Recognizing a glutaredoxin domain with a nanobody

A protein surface rich in glycine offers few side chains to grip. The site considered here, on a glutaredoxin domain-containing protein from Phaeovulum sp., poses that problem: a glycine-rich loop runs into a helix, with aromatic and charged groups nearby. A binder must accommodate both backbone and side chains without stranding polar groups away from water.

Target sequence: MATTKIDIYTRPGCGYCVAAKRLLVQHNLPFKEYDLSIPEHADALHQRAPQARTVPQIFVGALHIGGFDNLNQKLSGRQDKPQ

Starting nanobody: QVQLVESGGGLVQAGGSLRLSCTASGRTISNDDVAWFRQAPGKERDRVSAIWGRINVIWYHDSVKGRFTISRDNAKNTVYLQMNSLKPEDTAVYYCAATGGYGDYEPSDYDYWGQGTQVTVSS

Computed backbone of the complex, before any changes:
Amino acid sequence: MATTKIDIYTRPGCGYCVAAKRLLVQHNLPFKEYDLSIPEHADALHQRAPQARTVPQIFVGALHIGGFDNLNQKLSGRQDKPQ
Amino acid sequence: QVQLVESGGGLVQAGGSLRLSCTASGRTISNDDVAWFRQAPGKERDRVSAIWGRINVIWYHDSVKGRFTISRDNAKNTVYLQMNSLKPEDTAVYYCAATGGYGDYEPSDYDYWGQGTQVTVSS
């Protein structure tokens, strides 16, 4: 199994954060969630993407994908067939 | 010109119920990010519930969870807030807000606003 590190930075009460996590689950992509209400996570996001102003923010390894719309666009055309 | 019109506010005893309506004209809000904000005197405008129309996600602030229900009727271009088990702390002007963009916590995220409807809960 290839190891793909997906990080998602989120905040409570964020609808697009919920949608992004759903999309990752639907495509069988494991991820680690970083809640920005924890200051260390906010500092980490700032270091990785100093211009990001919204949540969610998604990374694949070191690559900054962006937010929900960016993730959805990247995953368009992939097919995961639910059983 | 886009217009949001709230209705359904009023004076109610603690423990009572009210249903707020937000009807849009000039724009279909079925795929918008729509939120209910409230503002008590001397306080900031706070988001109490939201519905993200494009992704079918609903959210409630912890202070209203289990008591308030957001819903929509797309045929009437209307979003509702059913408020049950009302407390004096719920007293505020309630605003409906919508955007075709990216709605989050900040009032500045929302392009369209109603004029607000007063909800007063007496003890």
């Amino acid at each position: 199994m290839a190891t793909t590190k997906i990080d998602i930075y989120t905040r409570p009460g964020c609808g697009y954060c919920v949608a992004a996590k759903r999309l990752l689950v639907q495509h069988n992509l494991p991820f680690k969630e970083y809640d920005l209400s924890i200051p260390e996570h906010a500092d980490a996001l700032h270091q990785r993407a100093p211009q990001a102003r919204t949540v969610p923010q998604i990374f694949v390894g070191a690559l900054h994908i962006g937010g929900f719309d960016n993730l959805n666009q990247k995953l368009s055309g992939r097919q995961d067939k639910p059983q | 010109q886009v217009q949001l019109v709230e209705s359904g506010g009023g004076l109610v005893q603690a423990g009572g119920s009210l249903r707020l309506s937000c009807t849009a004209s000039g724009r279909t809000i079925s795929n918008d990010d729509v939120a209910w904000f409230r503002q008590a005197p001397g306080k900031e405008r706070d988001r109490v519930s939201a519905i993200w129309g494009r992704i079918n996600v609903i959210w409630y602030h912890d202070s209203v969870k289990g008591r308030f229900t957001i819903s929509r009727d797309n045929a009437k271009n209307t979003v509702y807030l059913q408020m049950n088990s009302l407390k004096p702390e719920d007293t505020a002007v309630y605003y409906c807000a919508a955007t075709g963009g990216y709605g989050d916590y900040e009032p500045s995220d929302y392009d369209y606003w109603g004029q607000g409807t007063q909800v007063t809960v007496s003890s």

Nothing here has been measured, and all structures and outcomes are computational predictions. Residues are numbered sequentially along each chain, without an antibody numbering scheme. Substitutions are always in the binder, and each design is compared with the baseline, the best design so far.

The first design, Y102D+G103E, puts two acids into CDR3, where Y102 packs on target Y16 and G103 has no steady contact. The variant is predicted to be far less able to bind. No reliable pose emerges, perhaps because neighbouring carboxylates are costly to bring against the surface.

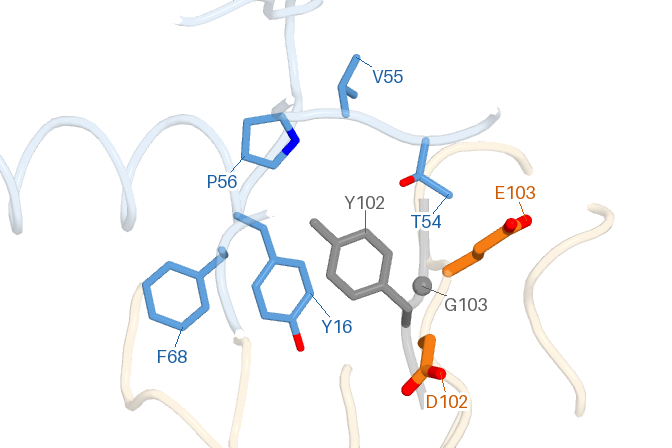
Y102D+G103E near target Y16, T54 and V55, with old side chains gray, new ones orange and target residues blue. The close-ups each come from a single predicted structure, whose polar contacts are dashed; the discussion ignores those that don't recur across predictions.

In I55D+D104N+Y105T, the original I55 of CDR2 rests on target Y16, A19 and F68, while D104 grazes target G13, C14 and V55, and Y105 lies against target G13. With these changes, predicted affinity falls sharply, and the binder cannot be placed with confidence. A charge on a hydrophobic patch is a plausible cause, though it is not tested alone.

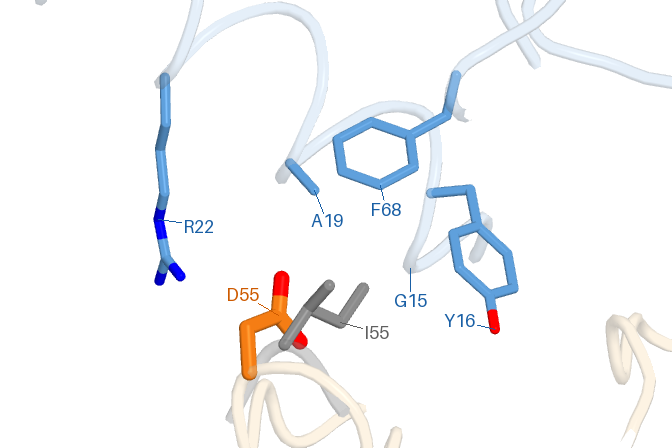
I55D beside target Y16, A19 and F68.

I55V+G101Y+Y102Q shortens that same isoleucine, enlarges a glycine that skims target Y16, and replaces the tyrosine packed on it. This design is predicted to outperform the baseline and takes its place. Binder V55 keeps the hydrophobic contacts, and Y101 still only skims target Y16. Q102 packs on target Y16 and T54 and hydrogen-bonds to the backbone of target V55. An amide suits exposed backbone and may contribute to the gain.

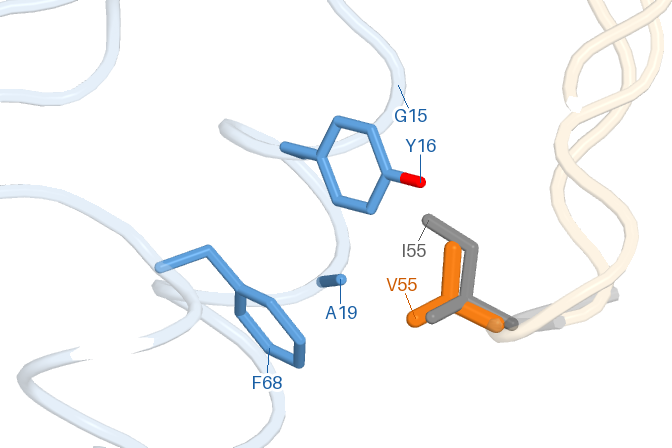
I55V beside target Y16, A19 and F68.

D33N+V55A alters the CDR1 aspartate that packs on and hydrogen-bonds to target Y16, and trims the valine on the hydrophobic patch. The pair is expected to hurt binding badly, and it yields no dependable pose. Asparagine may be a weaker partner for the tyrosine hydroxyl, or alanine may be too short.

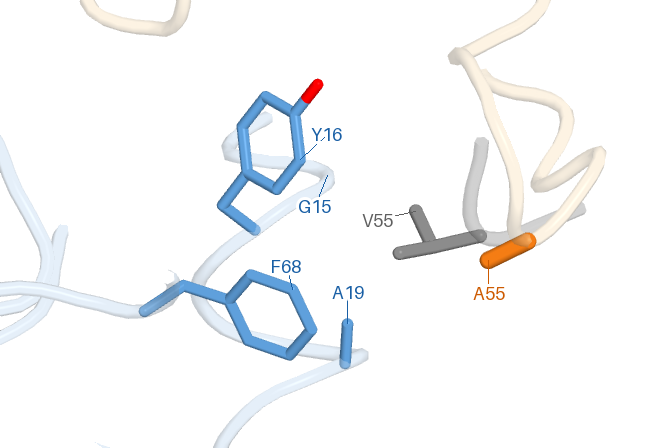
V55A beside target Y16, A19 and F68.

W52H+Q102F+D104Y replaces the CDR2 tryptophan lying across target C14, G15 and Y16, the backbone-bonded glutamine and the lightly touching aspartate. The modelled binder is much less able to hold the target and finds no settled position. Histidine offers less surface than tryptophan, and phenylalanine cannot form the amide's hydrogen bond, so either could matter.

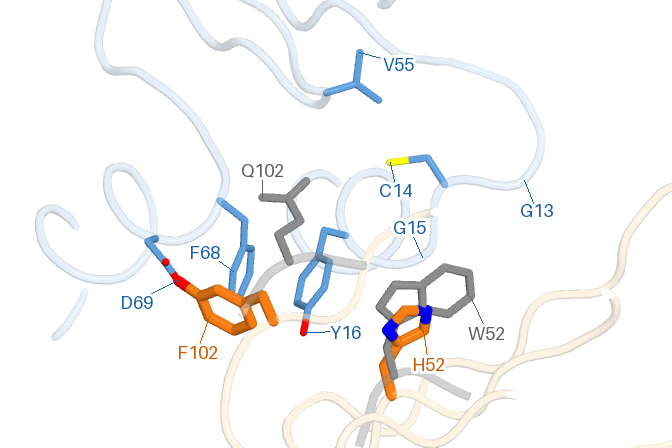
W52H+Q102F near target C14, G15, Y16 and V55.

R54V+D104Y pairs the same aspartate substitution with removal of a CDR2 arginine that packs on and hydrogen-bonds to target Y16 and forms a salt bridge with target D69. Computed affinity drops steeply, with no trustworthy geometry. Lost polar contacts or added bulk at 104 could be responsible.

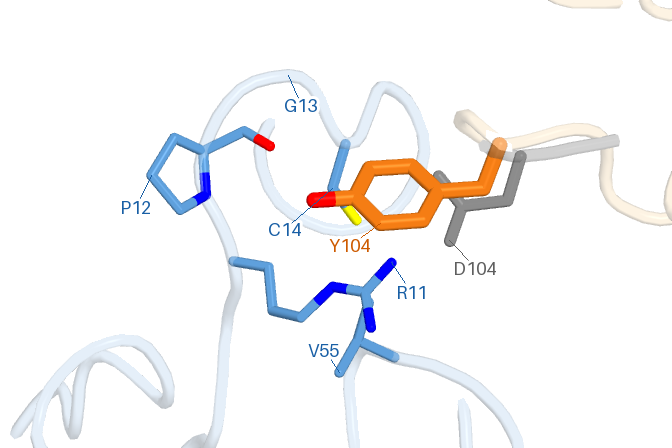
D104Y near target G13, C14 and V55.

Y101P+Y105I exchanges two CDR3 tyrosines. Y101 skims target Y16, while Y105 now packs on target R11 and hydrogen-bonds to the backbone of target P12. The design is predicted to surpass the baseline and is carried forward. P101 remains peripheral, and I105 keeps only the packing on target R11. R54 loses its hydrogen bond to target Y16, and Q102 loses its hold on target T54 and V55. These contacts do not explain the gain.

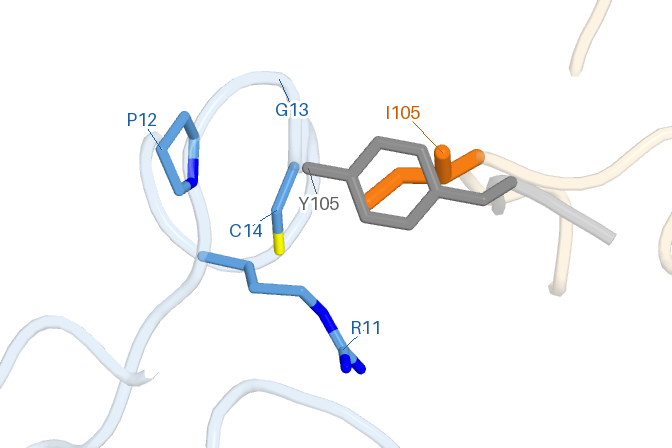
Y105I near target R11 and P12.

V57L+W59R concerns CDR2, where V57 packs on target G15 and V18, and W59 on target G13. It is predicted to harm binding severely, and no convincing complex forms. Glycines permit close approach, so leucine may crowd the helix, while arginine may be a poor substitute for a broad ring.

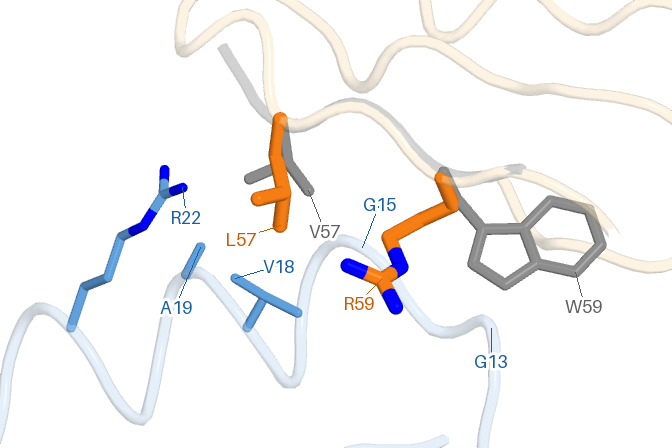
V57L+W59R near target G13, G15 and V18.

R54T+G103S+I105Y removes the salt bridge to target D69, adds a side chain to a glycine brushing target Y16, and restores tyrosine where isoleucine meets target R11. The variant is computed to be a far weaker binder, with its placement unresolved. Since earlier baselines tolerate Y105, suspicion falls more on the lost arginine or the glycine's lost flexibility.

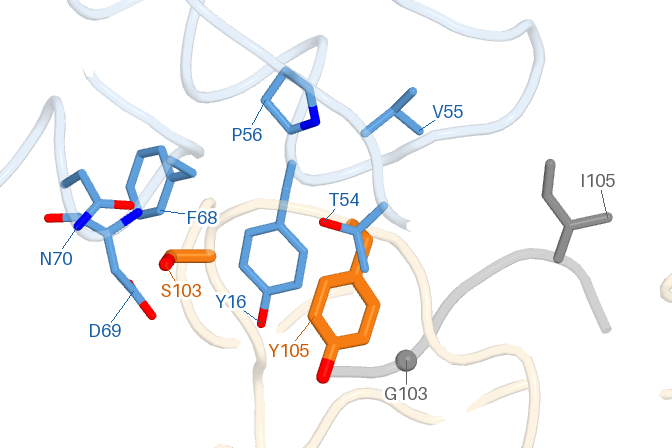
I105Y+G103S, with target Y16, T54, V55 and D69 drawn.

P101Y+I105S replaces the proline grazing target Y16 and the isoleucine on target R11. Here predicted affinity increases, and the design becomes the baseline. Y101 now packs on target Y16 and D69 and hydrogen-bonds to the latter. S105 has no steady contact, and Q102 regains target T54. Tyrosine can serve both a ring and a carboxylate, but it made no such bond earlier, so its fit probably depends on the rest of the loop.

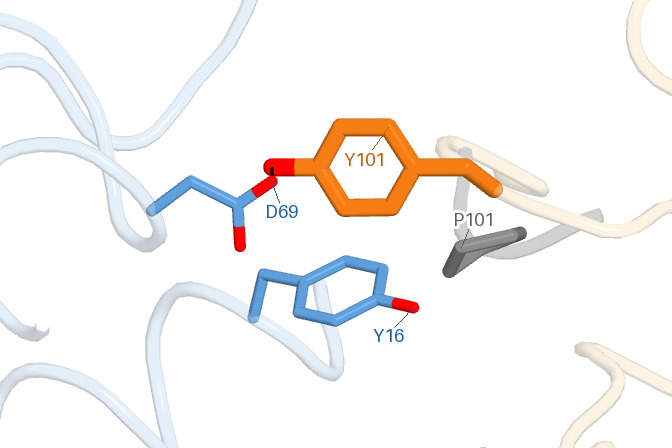
P101Y beside target Y16 and D69.

Y101E+D104Y changes that tyrosine and the aspartate grazing target G13, C14 and V55. It is predicted to fall far short of the baseline. Y104 packs on target V55 and bonds to its backbone, but E101 merely brushes target Y16, and Q102 shifts from target T54 to Y16. The new contacts apparently cannot repay the loss at target D69, which glutamate may also repel.

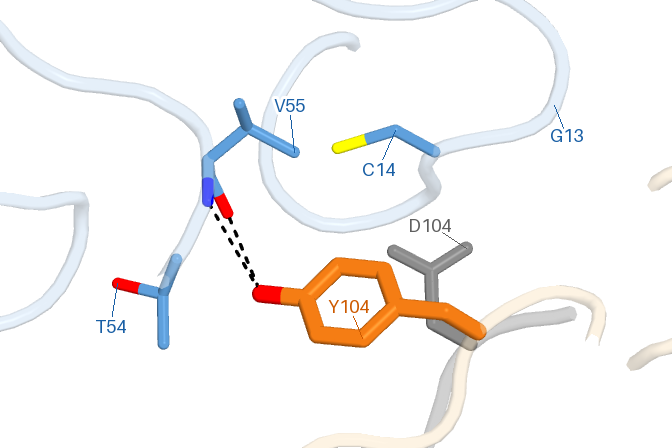
D104Y near target G13, C14 and V55.

W52F+R54Q+Y101G shrinks the ring on target C14, G15 and Y16, replaces an arginine now only brushing target Y16, and removes the tyrosine bonded to target D69. The expected damage to binding is large. F52 no longer reaches target C14, and G101 hardly touches target Y16. Q54 hydrogen-bonds to target Y16, while Q102 leaves target T54, packs on target Y16 and bonds to target D69. These polar gains seem insufficient to replace the aromatic surface.

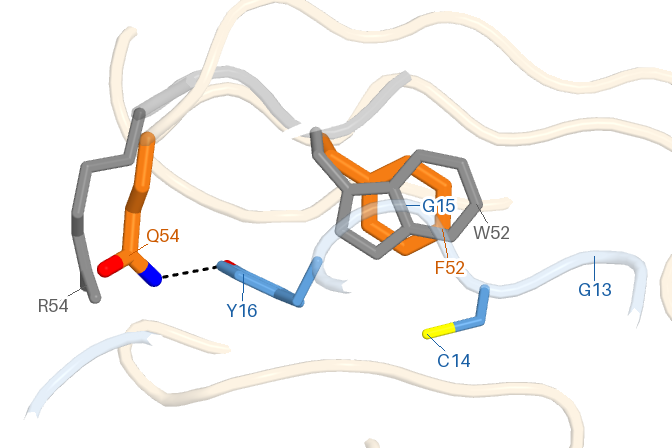
W52F+R54Q near target C14, G15 and Y16.

V57W+W59K returns to the valine on target G15 and V18 and the tryptophan on target G13. The variant is predicted to be much less able to bind and lacks a credible pose. As before, extra bulk at 57 accompanies a cation at 59, and their effects cannot be separated.

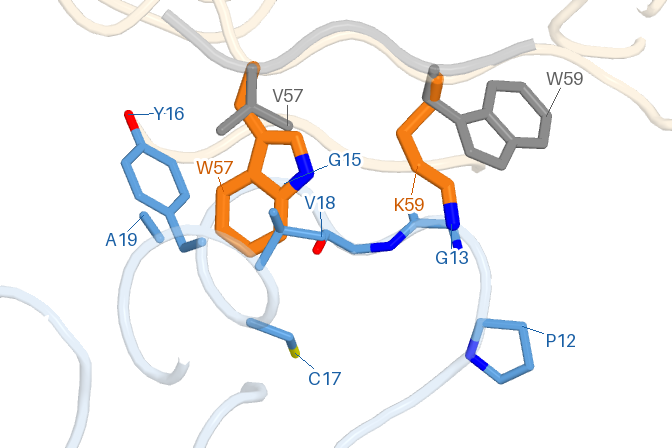
V57W+W59K near target G13, G15 and V18.

R54Q+V55D+Y101R alters the arginine brushing target Y16, the tyrosine on target Y16 and D69, and the valine on the hydrophobic patch, whose backbone now also bonds to target R22. Modelled affinity decreases greatly, and no firm pose is found. Although both new charges have possible partners nearby, burying aspartate on the patch may cost more than pairing returns.

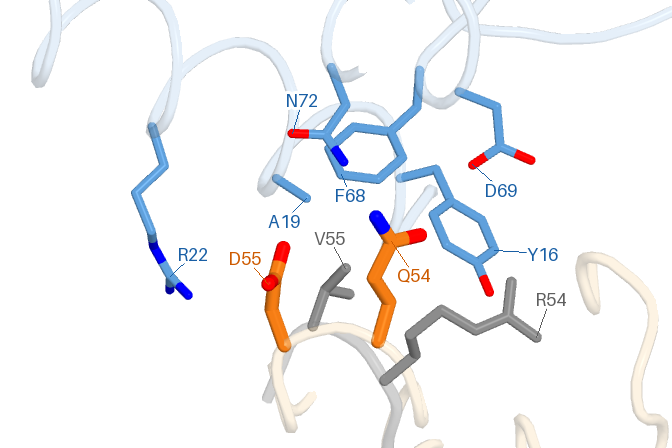
V55D+R54Q near target Y16, A19, R22 and F68.

W52F+V57I+Y101G combines the smaller ring over target C14, G15 and Y16 and the removal of the tyrosine at target D69 with a larger residue on target G15 and V18. In the prediction it trails the baseline by a wide margin. I57 additionally reaches target A19, R54 and Q102 pack on target Y16, and Q102 trades target T54 for the backbone of target V55. Yet F52 again misses target C14 and G101 offers little, suggesting that one or both original rings matter.

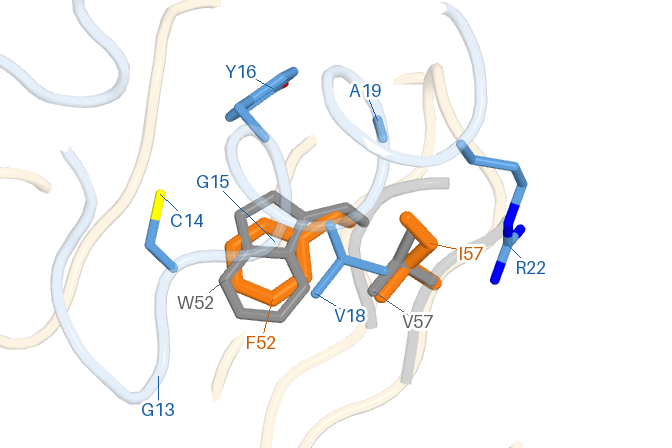
W52F+V57I near target C14, G15, V18 and A19.

R54S+V55A shortens the arginine grazing target Y16 and the valine on target Y16, A19 and F68. This is predicted to weaken binding greatly, leaving the orientation uncertain. Alanine again accompanies a loss, consistent with an underfilled patch, though serine may share the blame.

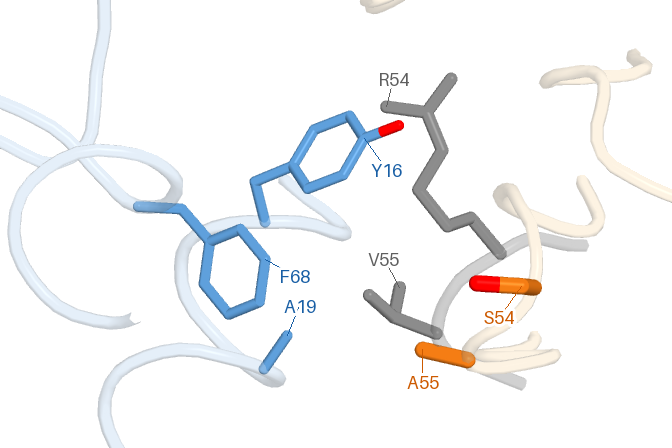
V55A+R54S near target Y16, A19 and F68.

The best design overall carries I55V+G101Y+Y102Q+Y105S. It is predicted to bind far better than the starting nanobody, with moderate confidence in the modelled interface.

Final sequence: QVQLVESGGGLVQAGGSLRLSCTASGRTISNDDVAWFRQAPGKERDRVSAIWGRVNVIWYHDSVKGRFTISRDNAKNTVYLQMNSLKPEDTAVYYCAATGYQGDSEPSDYDYWGQGTQVTVSS

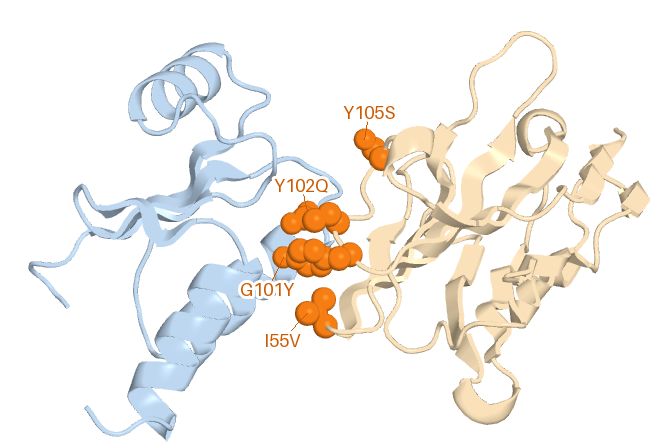
The final complex, with the target pale blue, the binder pale orange and side chains that differ from the start as orange spheres.

The predictions favor surrounding target Y16 with a hydrogen-bonding aspartate at binder position 33, tryptophan at 52, a branched hydrophobe at 55 that also covers target A19 and F68, and tyrosine at 101 reaching target D69. Along the glycine-rich stretch, they favor compact V57 and broad W59, with framework R47 bonding to the backbone of target G13. Binder Q102 suits the edge at target T54, while position 105 needs no steady contact.

The predictions disfavor charged or very small residues at binder position 55, added acids in CDR3, smaller rings at 52 and cations at 59. Every design replacing R54 or D104 also fares poorly, despite their light contacts in the best design. Because substitutions always come in groups, these preferences remain inferences about individual positions.